# Side-chain swaps in a nanobody against a Spirochaetota S4 domain protein

The surface covered by the nanobody in this study ran from the end of a helix, across β-strands and neighbouring loops, to the C-terminal tail of the target sequence. The target was an RNA-binding S4 domain-containing protein from Spirochaetota. All target–binder complexes were modelled, and every binding outcome drawn from them is a prediction, not a measurement.

Target sequence: MRIDKFLKISLIFKTRSSGDKLIDDNRVFINNKPTKSSSTVKIGDTILIITTDKKTTYQVKQILEKNVSKELAKTMYEIINEESNEF

Starting nanobody (VHH): QVQLVESGGGSVQAGGSLRLSCAASGRTKELLMIAWFRQAPGKERENVAVIELVFNRTYYAESVKGRFTISRDNAKNTVYLQMNSLKPEDTAVYYCAAGKRLAPTGTRPEDYDYWGQGTQVTVSS

Structure prediction before any mutation:
Amino acid sequence: MRIDKFLKISLIFKTRSSGDKLIDDNRVFINNKPTKSSSTVKIGDTILIITTDKKTTYQVKQILEKNVSKELAKTMYEIINEESNEF
Amino acid sequence: QVQLVESGGGSVQAGGSLRLSCAASGRTKELLMIAWFRQAPGKERENVAVIELVFNRTYYAESVKGRFTISRDNAKNTVYLQMNSLKPEDTAVYYCAAGKRLAPTGTRPEDYDYWGQGTQVTVSS
Repeated sequence: MRIDKFLKISLIFKTRSSGDKLIDDNRVFINNKPTKSSSTVKIGDTILIITTDKKTTYQVKQILEKNVSKELAKTMYEIINEESNEF
Repeated sequence: QVQLVESGGGSVQAGGSLRLSCAASGRTKELLMIAWFRQAPGKERENVAVIELVFNRTYYAESVKGRFTISRDNAKNTVYLQMNSLKPEDTAVYYCAAGKRLAPTGTRPEDYDYWGQGTQVTVSS
């Protein structure tokens, strides 16, 4: 699944445009590598997202494409680390 | 909205050491990259060392590998350049630069949003 679609369906981002901006600013990483909106994710991948004040690491647990409720969206990932930006 | 202040420059004999400091203030939590650049008279500004703040990965120009070390002190919002085994060709104005975005290499001046005023390093034979 494309990273931009995954982030929207999983509700990690509420809008596609907010996710696309972070990707364009090189603030989204798949397995510690910078990513493009067209990059793909698979089960077991880690996604790092860096906002202005924190960084959050997600692990992809499952990939759902259709009829994803808020409750099901949460099952798509696990947060494995979250910390404040120190610098 | 970020200010960078370099310190620690000066004159030293070849084979000597200096430690440069880059103190950051303002909205420092948005920074993802810090780098040292240098410019010798008649030359273009060149990258010396990079630290990306997410994974603490470092890069060094080939001419300084094994002699220079970039490091950070988050409590002081300060990045250091330890320069050992200095050579006359290391003589330059050294600049600290900081960026809000990760670049693939971080070696180009255009990758950075904020710059210090520079500090002179002079290495005599």

Residues are numbered sequentially along each chain, not by an antibody scheme. Each variant was built on and compared with the best design so far, termed the reference. The first reference was the starting nanobody, which could not be placed on the target with confidence.

## E30→K/I34→V/F55→G

The variant combining E30→K and I34→V in CDR1 with F55→G in CDR2 was inferior by the score. The swaps reversed a charge, shortened an aliphatic side chain and removed an aromatic ring. Neither this variant nor the starting design had a reliable binding mode, so contacts could not explain the difference, and none of the swaps was kept.

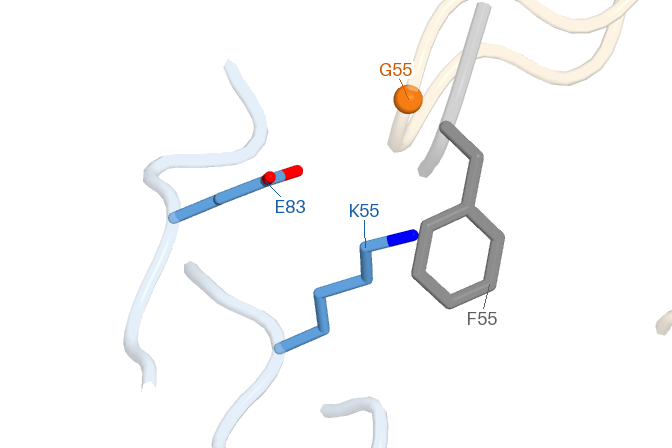
F55→G near target K55 and E83, with the old binder laid onto the new pose, the old side chain in gray, the new residue in orange and target residues in blue. Throughout, dashed lines are the polar contacts of just the one model drawn; the text follows the consensus of the predictions, so the two can differ.

## E30→W/F55→W/K100→H

With E30→W in CDR1, F55→W in CDR2 and K100→H in CDR3, the nanobody was expected to be a stronger binder, and it became the reference. A well-defined complex now emerged. Binder W30 lay against target R27, T51 and T52, while binder W55 covered target F29, N32 and L48. The backbones of W30 and H100 both hydrogen-bonded to target R27.

The broad indole rings plausibly suited this mix of hydrophobic and polar side chains, and losing a lysine may have eased the approach to the target's arginine. No swap could be credited individually.

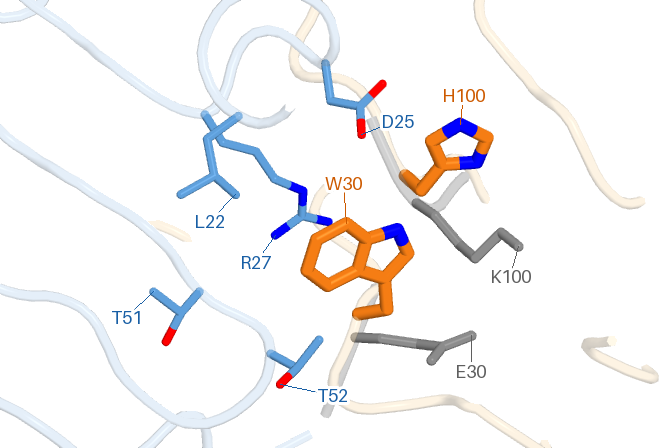
E30→W and K100→H with target L22, D25, R27, T51 and T52.

## H100→D

H100→D was inferior by the score and was discarded. Binder H100 had hydrogen-bonded through its backbone to target R27, whereas the aspartate variant had no dependable placement. An acid might seem a natural partner for arginine, but the existing bond had not involved the side chain. Aspartate may have altered the loop's shape or been repelled by target D25.

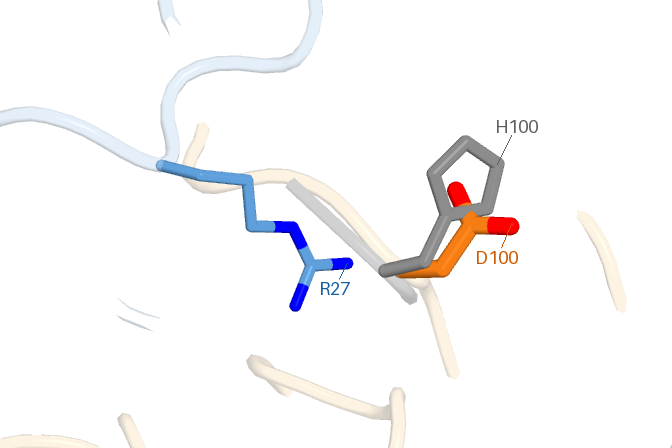
H100→D with target R27.

## I34→L

I34→L gave a design that was expected to be a stronger binder and was carried forward. Both isomers packed against F87, the target's last residue. Two contacts disappeared elsewhere, those of binder W55 with target L48 and binder V79 with target F87, so the gain did not come from a longer list of contacts. Leucine, which branches farther from the backbone, may simply have fitted the phenyl ring better.

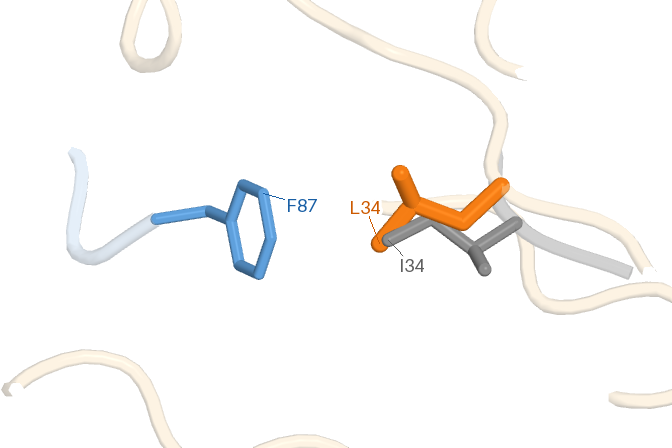
I34→L with target F87.

## L34→G

The L34→G variant was far inferior by the score, and leucine stayed. Binder L34 had rested against target F87, but with glycine the complex could no longer be modelled confidently. Deleting the side chain probably removed a wall of the hydrophobic pocket around that ring, and may also have loosened the nanobody's own core.

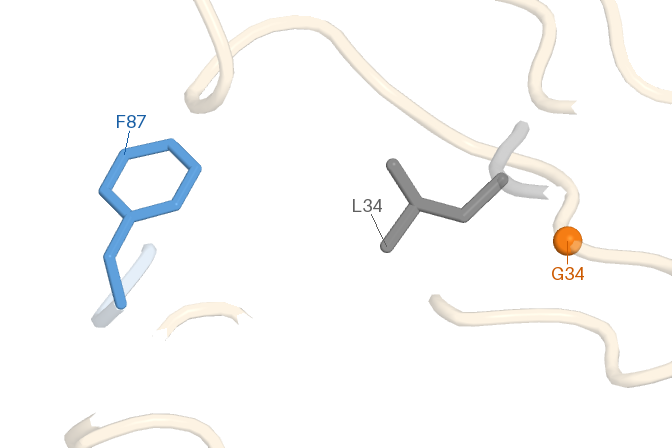
L34→G with target F87.

## L31→E

A much weaker binder was expected from L31→E, which was rejected. Binder L31 in CDR1 had been another nonpolar neighbour of target F87, and the glutamate variant had no well-defined position on the target. A carboxylate is costly to strip of water beside a phenyl ring, and the acidic target E86 next door may have added repulsion.

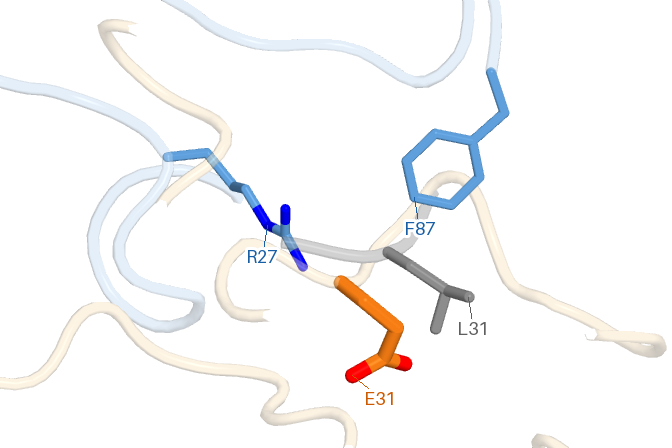
L31→E with target R27 and F87.

## L53→S

L53→S in CDR2 left the design about level by the score, and the reference was unchanged. Binder L53 had contacted target F87, whereas serine only grazed target K55. Binder N77 gained a contact with F87 and binder L31 lost one. Binder K29 also lost hydrogen bonds to the backbone of target N85 and F87. The tail apparently could settle in a slightly different way, making L53 dispensable.

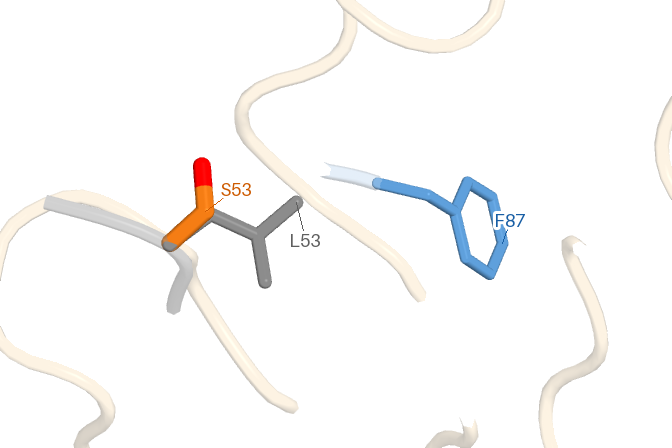
L53→S with target F87.

## L53→Y

The L53→Y variant was expected to be a weaker binder and was not retained. Tyrosine gave up leucine's contact with target F87, instead lying along target K55 and hydrogen-bonding to it through the binder backbone. Binder N77 again reached F87, and binder K29 lost the same bonds to the tail. Since serine had shared those changes without penalty, the contacts did not explain the decline, though the ring's bulk may have contributed.

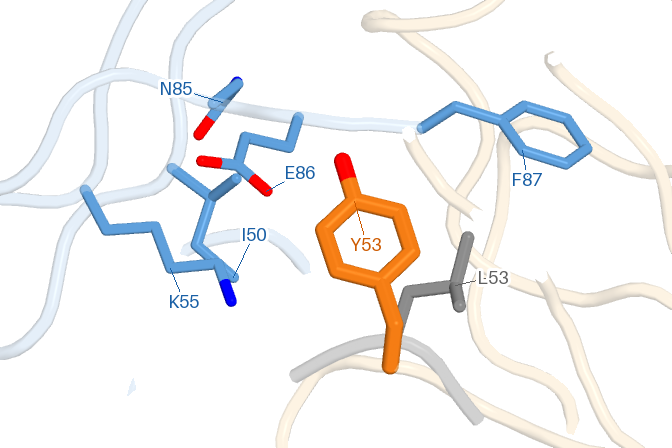
L53→Y with target I50, K55, N85, E86 and F87.

## L34→M/W55→P/L102→I

Together, L34→M, W55→P and the CDR3 swap L102→I were far inferior by the score, and all were dropped. In the reference, binder L34 had met target F87, and W55 had covered target F29 and N32. Binder L102 had also touched F29 and formed a backbone hydrogen bond to target N26. No credible complex remained after the swaps. Proline both removed a large ring and constrained CDR2, but its effect could not be separated from the others.

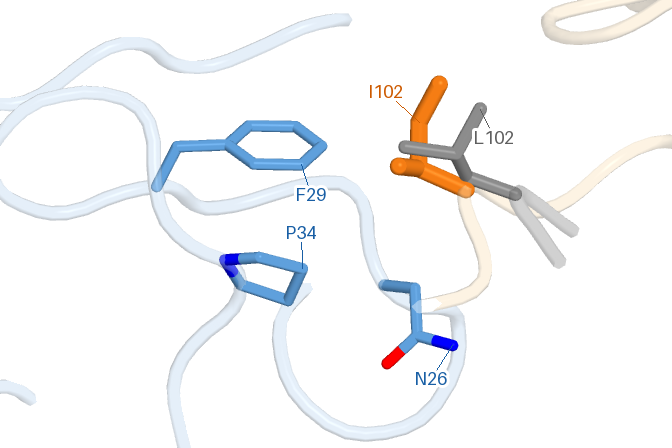
L102→I with target N26, F29 and P34.

## L34→T

With L34→T, the nanobody was expected to be a much weaker binder, so the reference stood. Leucine's packing against target F87 gave way to an unresolved binding mode. Threonine is β-branched like the isoleucine tolerated earlier, which suggested that its shorter reach and polar hydroxyl, more than its branching, were at fault.

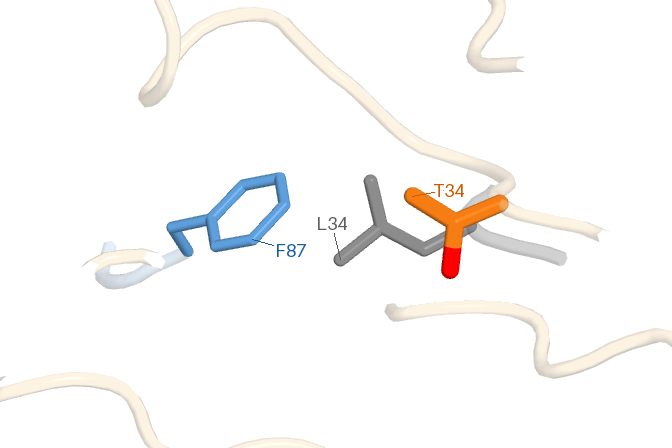
L34→T with target F87.

## W55→Y

By the score, W55→Y was inferior, and tryptophan was kept. Binder W55 had spread over target F29 and N32. Tyrosine made a hydrogen bond to the backbone of N32 but lost both packing contacts. One exposed hydrogen bond, competing with water, probably could not make up for the surface buried by the larger indole.

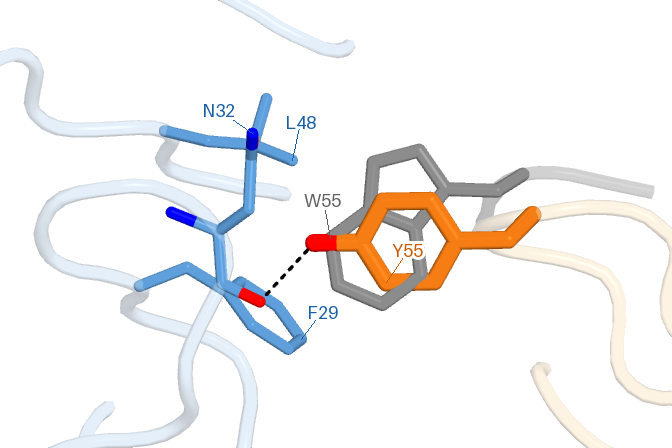
W55→Y with target F29, N32 and L48.

## L34→A

L34→A was expected to yield a far weaker binder and was set aside. Binder L34 had reached target F87, but the alanine variant could not be positioned reliably. Because alanine is nonpolar, this result pointed to size as a requirement. Glycine, threonine and alanine all seemed too small for a space that isoleucine and leucine had filled.

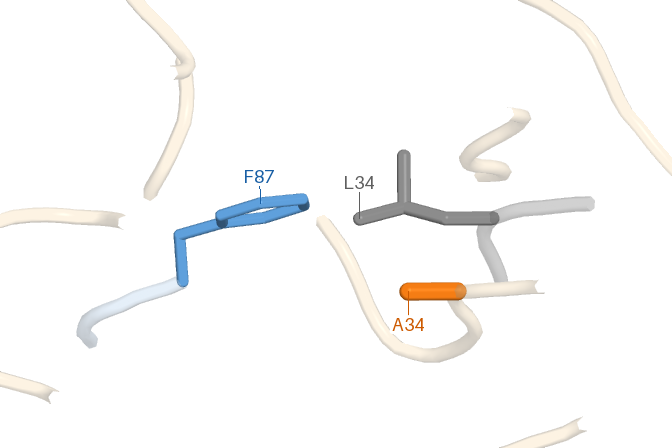
L34→A with target F87.

## L31→S/H100→G/R101→G

The triple swap L31→S/H100→G/R101→G proved far inferior by the score and went no further. Binder L31 had packed against target F87, the H100 backbone had bonded to target R27, and binder R101 had lain against target D25. The variant's placement was uncertain. Adjacent glycines may have made CDR3 too flexible while serine removed nonpolar surface from CDR1, but the contributions were not isolated.

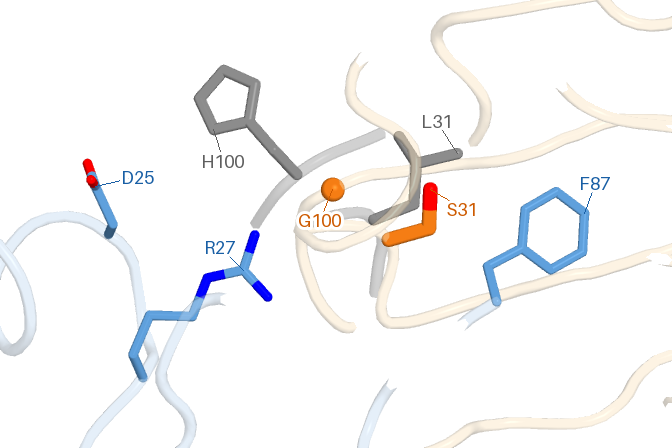
H100→G and L31→S with target D25, R27 and F87.

## K29→F

For K29→F in CDR1, the expectation was a much weaker binder, and lysine remained. The side chain of binder K29 had hydrogen-bonded to the backbone of target N85 and E86, while its own backbone had bonded to N85 and F87. Phenylalanine left no trustworthy model of the complex. Its ring can neither donate hydrogen bonds nor complement the acidic tail, a likely reason for the loss.

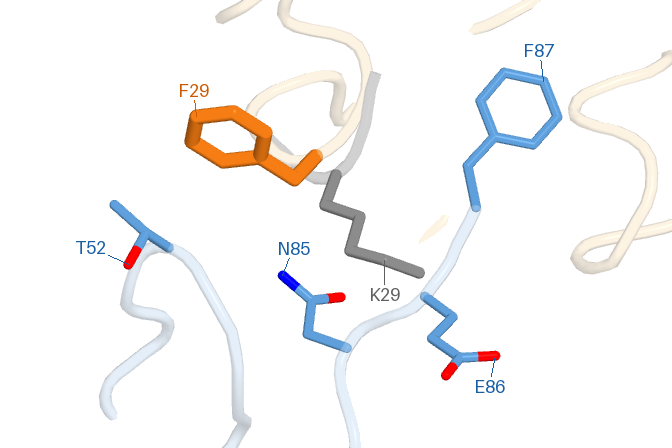
K29→F with target T52, N85, E86 and F87.

## R101→P

R101→P was far inferior by the score and was not adopted. Binder R101 had rested against target D25, placing a positive side chain beside an acidic one, and the proline variant lacked a convincing binding mode. Proline removed that charge and restricted the backbone between binder residues 100 and 102, both of which had used their main chain to bond to the target. Either effect could have been responsible.

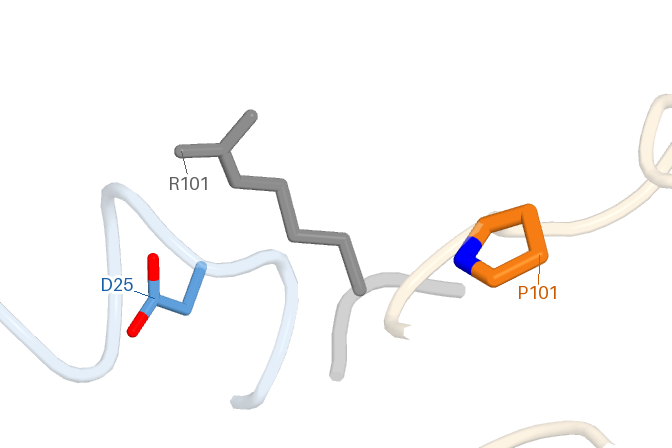
R101→P with target D25, the variant being laid onto the earlier design's pose.

## L102→Y

The L102→Y variant was expected to be a much stronger binder and became the new reference. Tyrosine preserved leucine's contact with target F29 and its backbone hydrogen bond to target N26. It added packing against target N26 and P34 and a main-chain hydrogen bond with target D25, while binder V79 regained contact with target F87. Aromatic rings pack well against proline and phenylalanine, and the wider side chain probably seated CDR3 more closely on this patch.

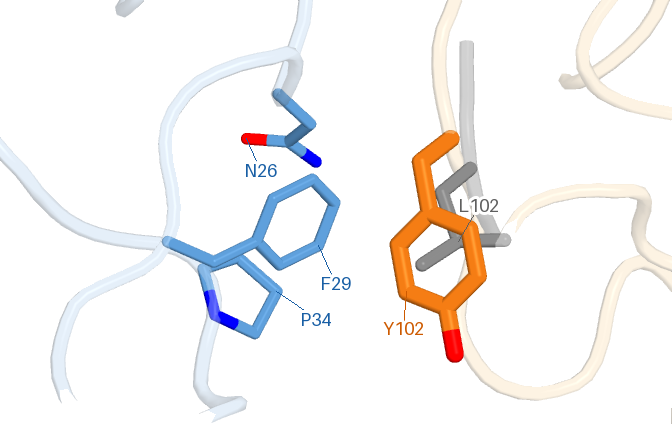
L102→Y with target N26, F29 and P34.

## Y102→F

Y102→F was about equal by the score, so tyrosine was retained. Phenylalanine reproduced the backbone hydrogen bonds to target D25 and N26 and the packing against target N26, F29 and P34. The advantage over leucine therefore appeared to come from the ring, with little contribution from the hydroxyl.

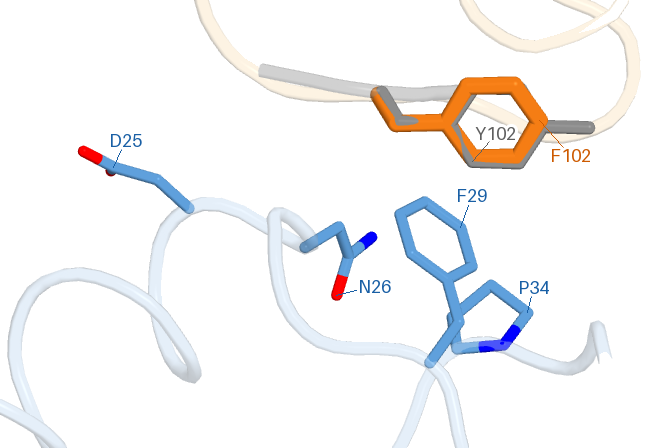
Y102→F with target D25, N26, F29 and P34.

## K29→R

With K29→R, the nanobody was expected to bind about as well as the reference, which stayed in place. Arginine kept both of lysine's hydrogen bonds to target N85 but lost the main-chain bond with target F87. Elsewhere, binder R27 gained a hydrogen bond to target T52. Taken with the phenylalanine result, this suggested that either long, basic hydrogen-bond donor could serve at binder position 29.

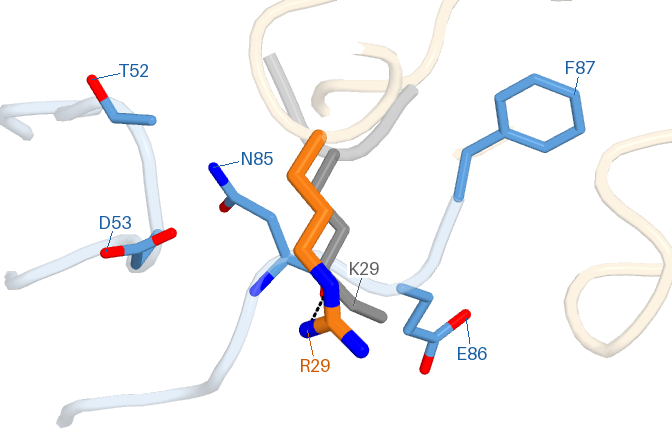
K29→R with target T52, D53, N85, E86 and F87.

## The final design

The best design overall carried E30→W/I34→L/F55→W/K100→H/L102→Y. It had a confidently modelled interface and was expected to be a much stronger binder than the starting nanobody.

Final sequence: QVQLVESGGGSVQAGGSLRLSCAASGRTKWLLMLAWFRQAPGKERENVAVIELVWNRTYYAESVKGRFTISRDNAKNTVYLQMNSLKPEDTAVYYCAAGHRYAPTGTRPEDYDYWGQGTQVTVSS

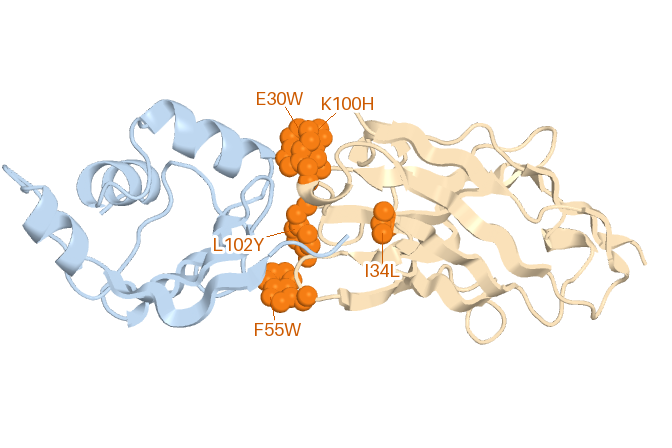
The whole final complex, with the target in pale blue, the binder in pale orange and the side chains that differ from the start as orange spheres.

## What the predictions favored at this surface

The predictions favored a largely hydrophobic pocket for target F87, lined by binder L31, L34 and L53 together with T28 and framework residues A24, R72, N74 and V79. Position 34 needed a large aliphatic side chain, with leucine preferred to isoleucine. Position 31 did best as the original leucine, whereas position 53 tolerated serine. Beside this pocket, lysine or arginine at binder position 29 suited the backbone of the target's acidic tail.

Around target F29, they favored aromatic side chains: tryptophan at binder position 55, extending to target N32, and tyrosine or phenylalanine at 102, extending to target N26 and P34. Target D25, N26 and R27 were held by backbone hydrogen bonds from binder residues 30, 100 and 102, with binder R101 alongside D25. W30 and H100 belonged to this arrangement, although their introduction was never tested separately.

The swaps to avoid were small or polar residues at binder position 34, glutamate at 31, aspartate at 100, proline at 101, phenylalanine at 29 and tyrosine at 53 or 55. At those last two positions, a new hydrogen bond in place of existing packing came with weaker predicted binding.